An antibody that covers a protein surface must fit its greasy side chains while replacing the hydrogen bonds that its polar groups would otherwise make with water. The site considered here, on an HPr domain-containing protein from Eubacteriales, poses both problems: leucine, isoleucine and phenylalanine lie among serines, threonine and exposed backbone. The binder is an antibody Fv, numbered sequentially along each chain. Every structure and every effect on binding described here is computed, not measured.

Target sequence: MQSFKFIVKDPVGFHARPVSKLVQEALAFQSNITLKFFDTSVNLKSIFSVLALAVPTNSQIEIIVDGIDEASAIDHLKKILESL

Starting Fv: VH: QVQLVESGGGLVQPGGSLRLSCAASGFTVGSSVVSWVRQAPGKGLEWVSAILPYDDDTYYADSVKGRFTISRDNSKNTLYLQMNSLRAEDTAVYYCARLTINRRTNEREVVWGQGTLVTVSS VL: QSALTQPASVSGSPGQSITISCTGTSSDIGALEDVSWYQQHPGKAPKLMIYGVSNRPSGVSNRFSGSKSGNTASLTISGLQAGDEADYYCSSEDVGLREMVFGTGTKVEIK

Folding the sequences together gives this model.
Amino acid sequence: MQSFKFIVKDPVGFHARPVSKLVQEALAFQSNITLKFFDTSVNLKSIFSVLALAVPTNSQIEIIVDGIDEASAIDHLKKILESL
Amino acid sequence: QVQLVESGGGLVQPGGSLRLSCAASGFTVGSSVVSWVRQAPGKGLEWVSAILPYDDDTYYADSVKGRFTISRDNSKNTLYLQMNSLRAEDTAVYYCARLTINRRTNEREVVWGQGTLVTVSS
Amino acid sequence: QSALTQPASVSGSPGQSITISCTGTSSDIGALEDVSWYQQHPGKAPKLMIYGVSNRPSGVSNRFSGSKSGNTASLTISGLQAGDEADYYCSSEDVGLREMVFGTGTKVEIK
Repeated sequence: MQSFKFIVKDPVGFHARPVSKLVQEALAFQSNITLKFFDTSVNLKSIFSVLALAVPTNSQIEIIVDGIDEASAIDHLKKILESL
Repeated sequence: QVQLVESGGGLVQPGGSLRLSCAASGFTVGSSVVSWVRQAPGKGLEWVSAILPYDDDTYYADSVKGRFTISRDNSKNTLYLQMNSLRAEDTAVYYCARLTINRRTNEREVVWGQGTLVTVSS
Repeated sequence: QSALTQPASVSGSPGQSITISCTGTSSDIGALEDVSWYQQHPGKAPKLMIYGVSNRPSGVSNRFSGSKSGNTASLTISGLQAGDEADYYCSSEDVGLREMVFGTGTKVEIK
């Protein structure tokens, strides 16, 4: 199990356009991928759950990855989030 | 109190058009995942469409793609479903529903309206 | 429409337990730990009874419990009461289609 933290800097927040890309990339991995915001966790592979969380701008999230391909998933998701 | 009230249902002929409204109160419609779900008489629930917060990204069931358009007007805090090229199988009660996650309790919350009936018949 | 498969009806006696099955695919129920169950009485909007496979919203009796194995989710109602007579629907996201999917519905009857 590996994790990393990220601060949402987009002025609109964690909205559908960047979330759609992130979710699509997460679907390529077999690992369980969790998005955590404060005490709330959702599956990063579920676009409706991630958007229902409604993460605002300037908020810290944590991406938690657990599975056989977790190292690859962490590296890839970091790069995707940094490009957004 | 979070509340959703559907309106605009009625009788329409096949091939016709109808626009449903869903008036929201107690939350901002532009910041939530809001869906249309329908139920044909005596049948089960069928997901129709959703609109996503902020960007107005939209999703549709295959059965309605190209015929139905979900939209919202943030100034009126109202969600719409424009239904074109209506067919007999579109006859249903149409509900709007809001999906959220309460960040303080970690609970999923789903609020439904009362529904509005659309009848498509000759 | 790729509806999730439920039995058309399930019946039980007052005080007994029943279980409703909901079978989907690896792209919906099998893909996420996120199955919901709704109760619907005649003429009423659906009510959320279970979310996230096994979680109960506040105000839902602990007689309702949910579970999942592979592509099949289950709702168990223990201590059956007259007020439990309703239609029950499961729901899941299909992650490939990015759509919500409902089950075919199960009528619960108290004999």

In the starting model, heavy-chain L52 and L99 and light-chain M100 gather around target F48, part of a helical stretch that also presents L51, A52 and L53. Light-chain E93 and R98 form hydrogen bonds nearby. Each variant is compared with the baseline, the best design up to that point.

Incorporating light-chain R98G is predicted to reduce affinity. The arginine, in CDR-L3, hydrogen-bonds to target S20 and Q24 and lies against I47, whereas glycine only grazes F48. Heavy-chain L99 also loses touch with target F48 and A52. Removing the side chain presumably leaves the serine and glutamine without a partner, and the change is discarded.

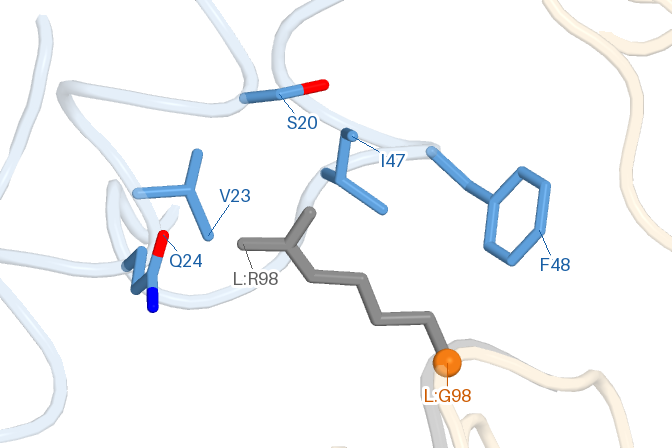
Light-chain R98G near target S20, Q24, I47 and F48, with the old side chain gray, the new residue orange and target residues blue. The close-ups each come from a single predicted structure, whose polar contacts are dashed; the discussion ignores those that don't recur across predictions.

Light-chain A31Q leaves predicted binding about level with the baseline. This CDR-L1 alanine has no lasting contact with the target, and the longer glutamine merely brushes target N43 and K45. Such glancing contact appears to add little, so alanine stays.

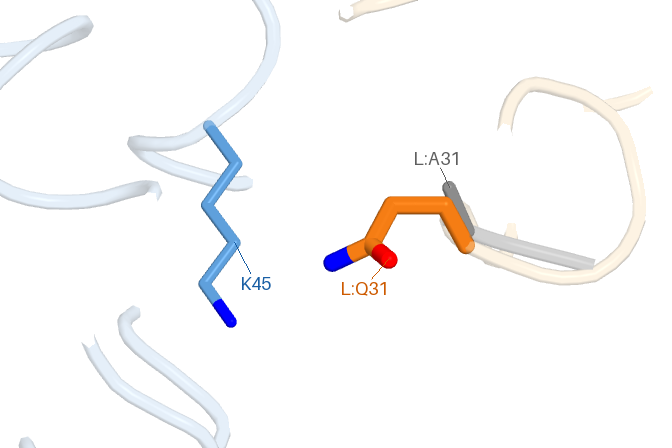
Light-chain A31Q beside target K45.

Heavy-chain P53I probably makes no difference to modelled binding. In CDR-H2, the proline rests against target L51, while isoleucine meets A54 instead, and heavy-chain D55 loses its hydrogen bond to the target A16 backbone. One nonpolar contact is traded for another, and proline is retained.

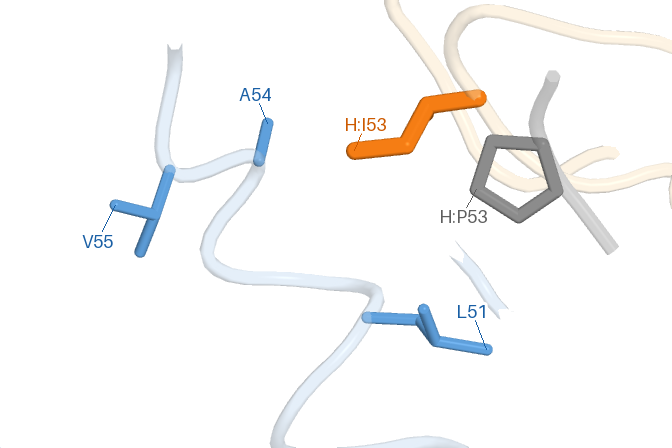
Heavy-chain P53I with target L51, A54 and V55.

Incorporating heavy-chain S31D is not expected to alter affinity. The CDR-H1 serine only skims target A54, and aspartate makes no consistent contact. The added charge probably faces solvent, and it is not kept.

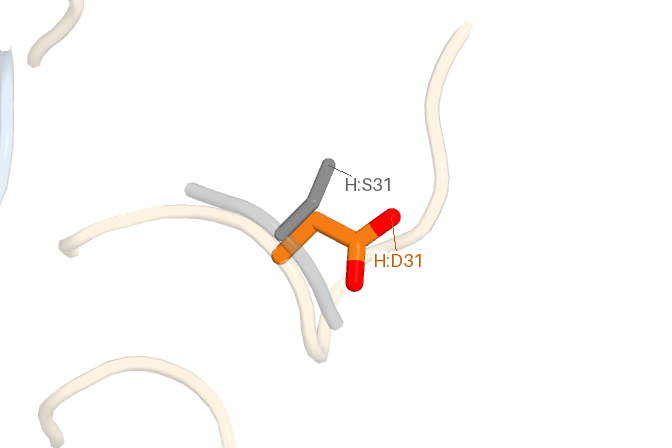
Heavy-chain S31D, with no target residue near enough to draw.

Heavy-chain N106T with light-chain E93S is a predicted regression from the baseline. N106, in CDR-H3, hydrogen-bonds to target T40 and the D39 backbone, which threonine scarcely reaches. E93, in CDR-L3, bonds to target S46 and the I47 backbone, whereas serine keeps only the contact with F48. Both replacements are polar, yet they seem too short to make the original bonds. Their separate costs are unknown, and neither is kept.

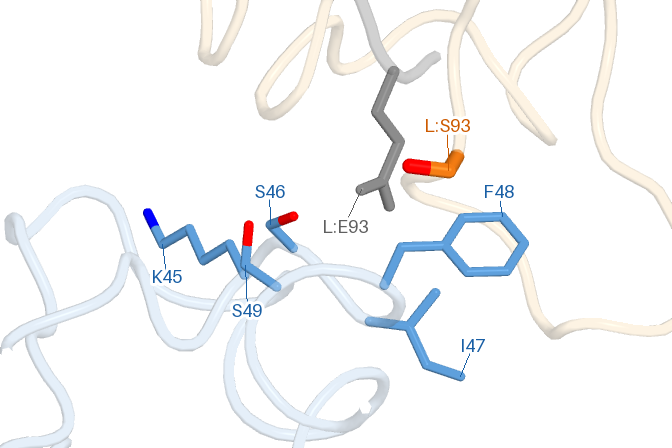
Light-chain E93S with target S46, I47, F48 and S49.

Heavy-chain D57W leaves computed binding essentially unchanged. The CDR-H2 aspartate touches target A16, and tryptophan extends that contact to R17 and S20. Covering more surface need not help, perhaps because the added surface is polar and offers an indole ring little. Aspartate remains.

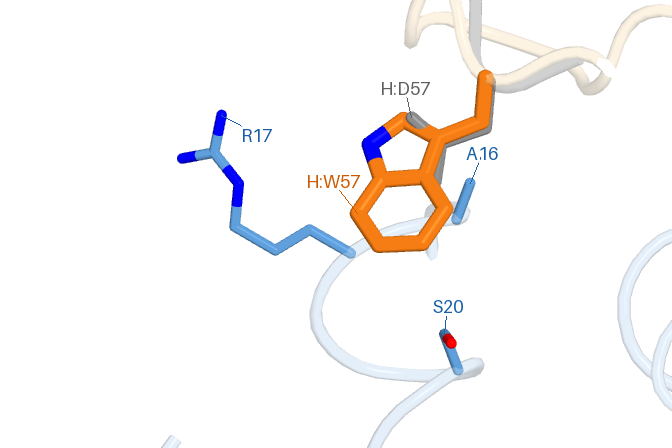
Heavy-chain D57W against target A16, R17 and S20.

Incorporating light-chain E33D is predicted to boost affinity. The CDR-L1 glutamate has no persistent target contact, and aspartate, with the same charge and one less methylene, only grazes target N43. The contacts do not explain the gain. This variant becomes the baseline.

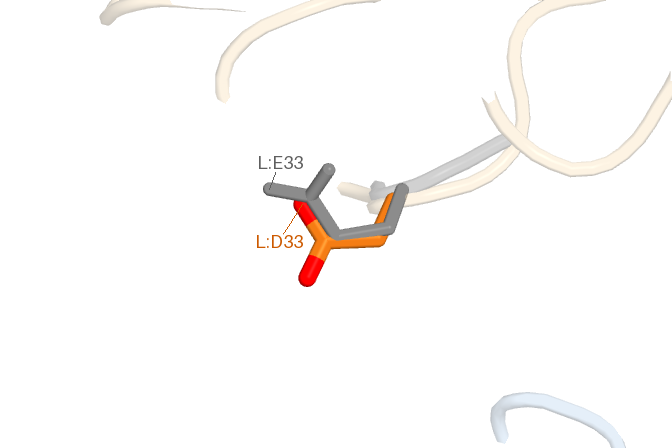
Light-chain E33D, with no target residue close enough to appear.

Heavy-chain L52R is a large predicted regression from the baseline. The CDR-H2 leucine fits against target A16, F48 and L51, and arginine keeps A16 and L51 but loses F48. Heavy-chain Y54 also parts from target H15, and D55 from A16 and R17. New hydrogen bonds to the target backbone appear elsewhere, but they apparently cannot offset a long, charged side chain in a nonpolar patch. Leucine stays.

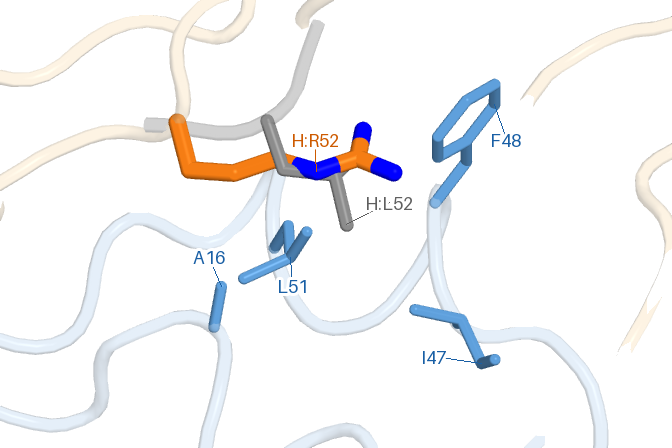
Heavy-chain L52R among target A16, I47, F48 and L51.

Light-chain L32Y is expected to impair binding. In CDR-L1, leucine lies along target N43, K45 and S46, while tyrosine reaches only N43. The larger, flat ring seems to fit this loop less well than a branched aliphatic group, and it is rejected.

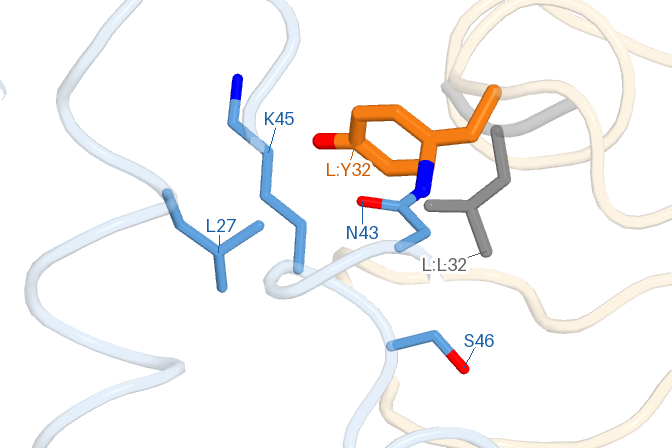
Light-chain L32Y with target L27, N43, K45 and S46.

Incorporating heavy-chain L52V is expected to raise affinity. Valine gives up leucine's contact with target A16 but keeps F48 and L51. Around it, heavy-chain V33 gains target A52, P53 gains A54, and Y54 hydrogen-bonds to the A54 backbone, although D55 and L99 lose some contacts. A smaller side chain that is still nonpolar may let CDR-H2 settle closer to this end of the helix. V52 joins D33 of the light chain in the baseline.

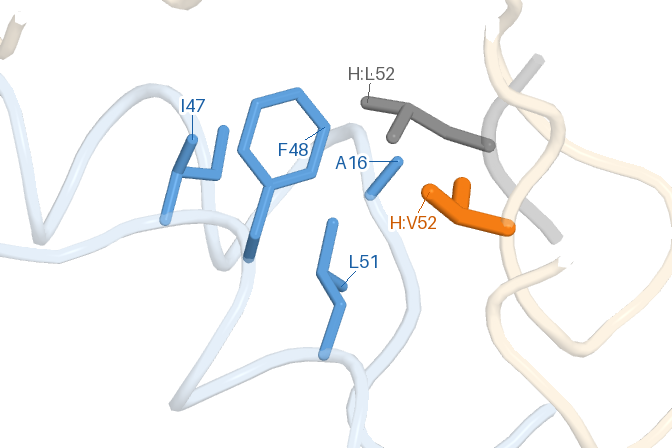
Heavy-chain L52V among target A16, I47, F48 and L51.

Light-chain E93I with light-chain R98F falls far below the baseline in predicted binding. Isoleucine touches target I47 and F48 but cannot make the glutamate's hydrogen bonds to their backbone or to S46. Phenylalanine meets target A16, I47 and L51 but gives up the arginine's bonds to S20. Heavy-chain V52 also loses target F48. Exchanging these polar anchors for hydrophobic contact is the likely cost, though it cannot be divided between the changes. Both are dropped.

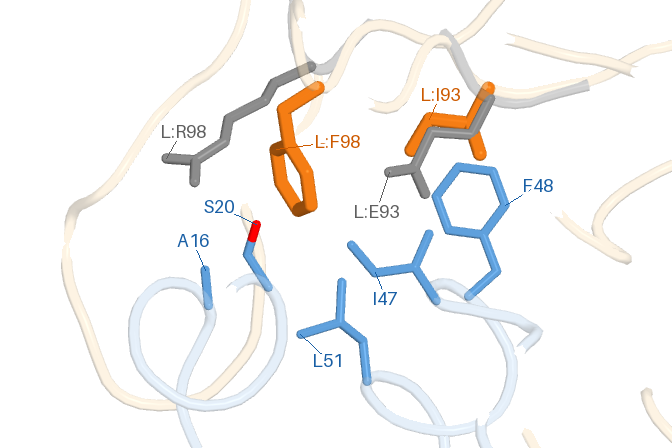
Light-chain R98F and E93I near target A16, S20, I47, F48 and L51, with the old binder laid onto the new pose.

Light-chain R98E with light-chain M100I is predicted to improve binding. Glutamate hydrogen-bonds to target S20 and Q24 and still touches I47, while isoleucine takes over methionine's contact with F48. Heavy-chain L99 regains target F48, heavy-chain I101 gains V42 while losing A52, and light-chain D34 bonds to S46. Taken with the glycine and phenylalanine variants, this suggests that position 98 needs hydrogen-bonding reach more than positive charge. Neither change can claim the gain alone, and both enter the baseline.

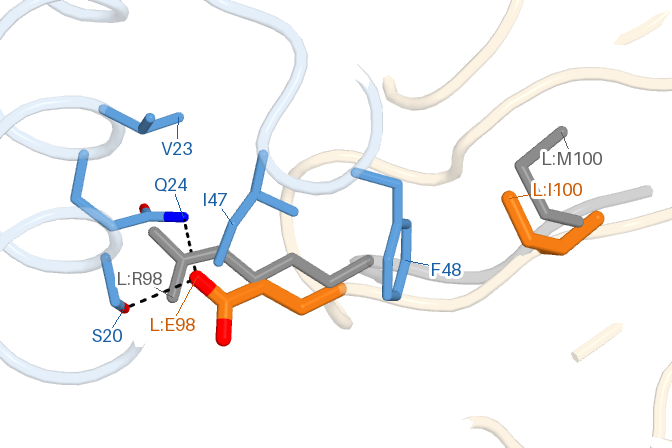
Light-chain R98E and M100I with target S20, Q24, I47 and F48.

Incorporating heavy-chain Y59P and R108Y is predicted to lower affinity. The CDR-H2 tyrosine lies against target F48, a contact that proline abandons. In CDR-H3, the new tyrosine preserves the arginine's hydrogen bond to target S49. Heavy-chain Y54 meanwhile loses target V12, F14 and a bond to the V55 backbone. Proline may distort CDR-H2, but the pairing leaves that uncertain, and the baseline stands.

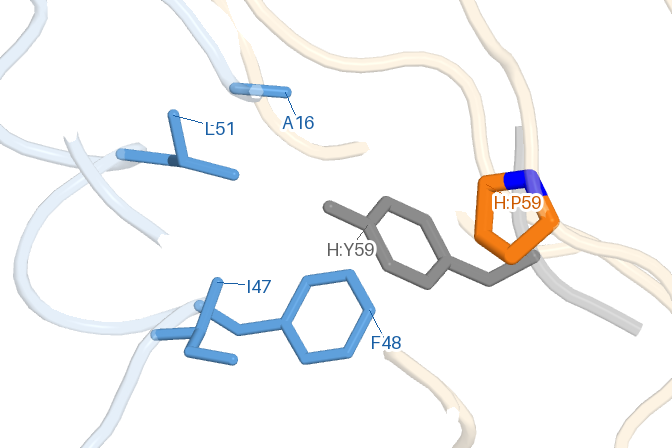
Heavy-chain Y59P near target A16, I47, F48 and L51.

Heavy-chain V52D with heavy-chain I101L is a steep predicted regression from the baseline. Aspartate keeps valine's contact with target L51 but loses F48, as does heavy-chain L99. In CDR-H3, leucine keeps isoleucine's contacts with target T40 and L53 but loses V42. The arginine variant at position 52 makes a charge beside F48 and L51 the natural suspect, although I101L may contribute. Neither change is carried forward.

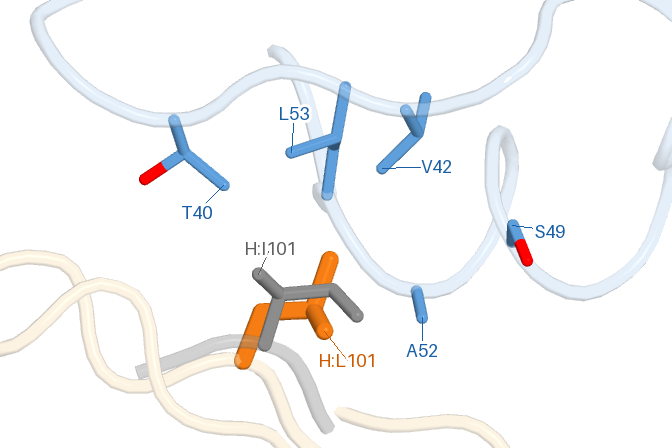
Heavy-chain I101L with target T40, V42 and L53.

Heavy-chain Y54F with heavy-chain N102T strengthens modelled binding. Phenylalanine covers the same target residues as tyrosine, V12 through H15 together with A54 and V55, without the hydrogen bonds to the A54 and V55 backbone. Those bonds thus appear dispensable. Threonine brushes target T40, where asparagine had no stable contact. Heavy-chain R103 moves from target F37 and L53 to T40, and N106 gains a bond to S41. The gain could come from either change or both, and the pair becomes part of the baseline.

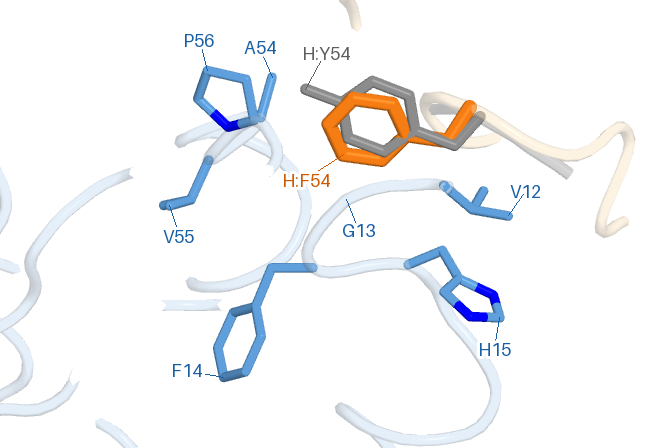
Heavy-chain Y54F against target V12, G13, F14, H15, A54 and V55.

Incorporating heavy-chain Y59L and L99V is predicted to reduce affinity sharply. Leucine at 59 still touches target F48, but valine at 99, in CDR-H3, loses F48 and hardly reaches A52. Heavy-chain V52 also loses target F48, and F54 loses V12, although heavy-chain W47 now meets F48. Shrinking both side chains plausibly loosens the enclosure around this phenylalanine, with the share of each unknown. Both changes are rejected.

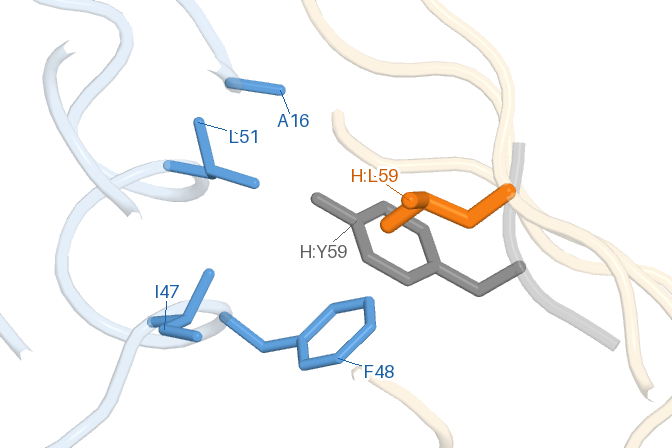
Heavy-chain Y59L near target A16, I47, F48 and L51.

The best design overall carries heavy-chain L52V, Y54F and N102T and light-chain E33D, R98E and M100I. It is predicted to bind far better than the starting Fv, with a confidently modelled interface.

Final Fv: VH: QVQLVESGGGLVQPGGSLRLSCAASGFTVGSSVVSWVRQAPGKGLEWVSAIVPFDDDTYYADSVKGRFTISRDNSKNTLYLQMNSLRAEDTAVYYCARLTITRRTNEREVVWGQGTLVTVSS VL: QSALTQPASVSGSPGQSITISCTGTSSDIGALDDVSWYQQHPGKAPKLMIYGVSNRPSGVSNRFSGSKSGNTASLTISGLQAGDEADYYCSSEDVGLEEIVFGTGTKVEIK

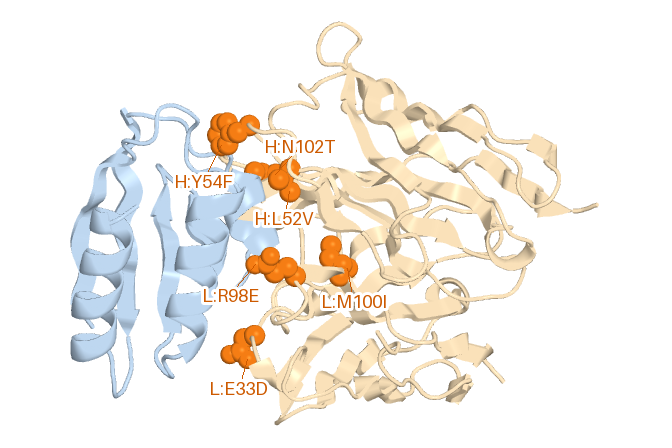
The final complex, with the target pale blue, the binder pale orange and side chains that differ from the start as orange spheres.

The predictions favor a nonpolar enclosure around target F48, L51 and A52, supplied by heavy-chain V33, V52, P53, Y59 and L99 and light-chain I100. Heavy-chain position 52 gives the clearest lesson: valine is preferred to leucine, and variants with either charge there fare far worse. Beside this core, the favored design places an aromatic ring at heavy-chain 54 against the target V12–H15 loop, isoleucine at heavy-chain 101 against target V42 and L53, and leucine at light-chain 32 along target K45 and S46.

Around these contacts, the models favor polar side chains long enough to reach their partners. Light-chain E93 serves target S46 and the I47 and F48 backbone, light-chain E98 serves S20, light-chain D34 and heavy-chain R108 serve S49, and heavy-chain N106 serves S41. The changes to avoid, though several are seen only in pairs, are those that cut these anchors short, replace them with hydrophobic groups, or strip away the cover over target F48. Extra bulk at the rim brings no predicted benefit at light-chain 31 or heavy-chain 57, and a predicted loss at light-chain 32.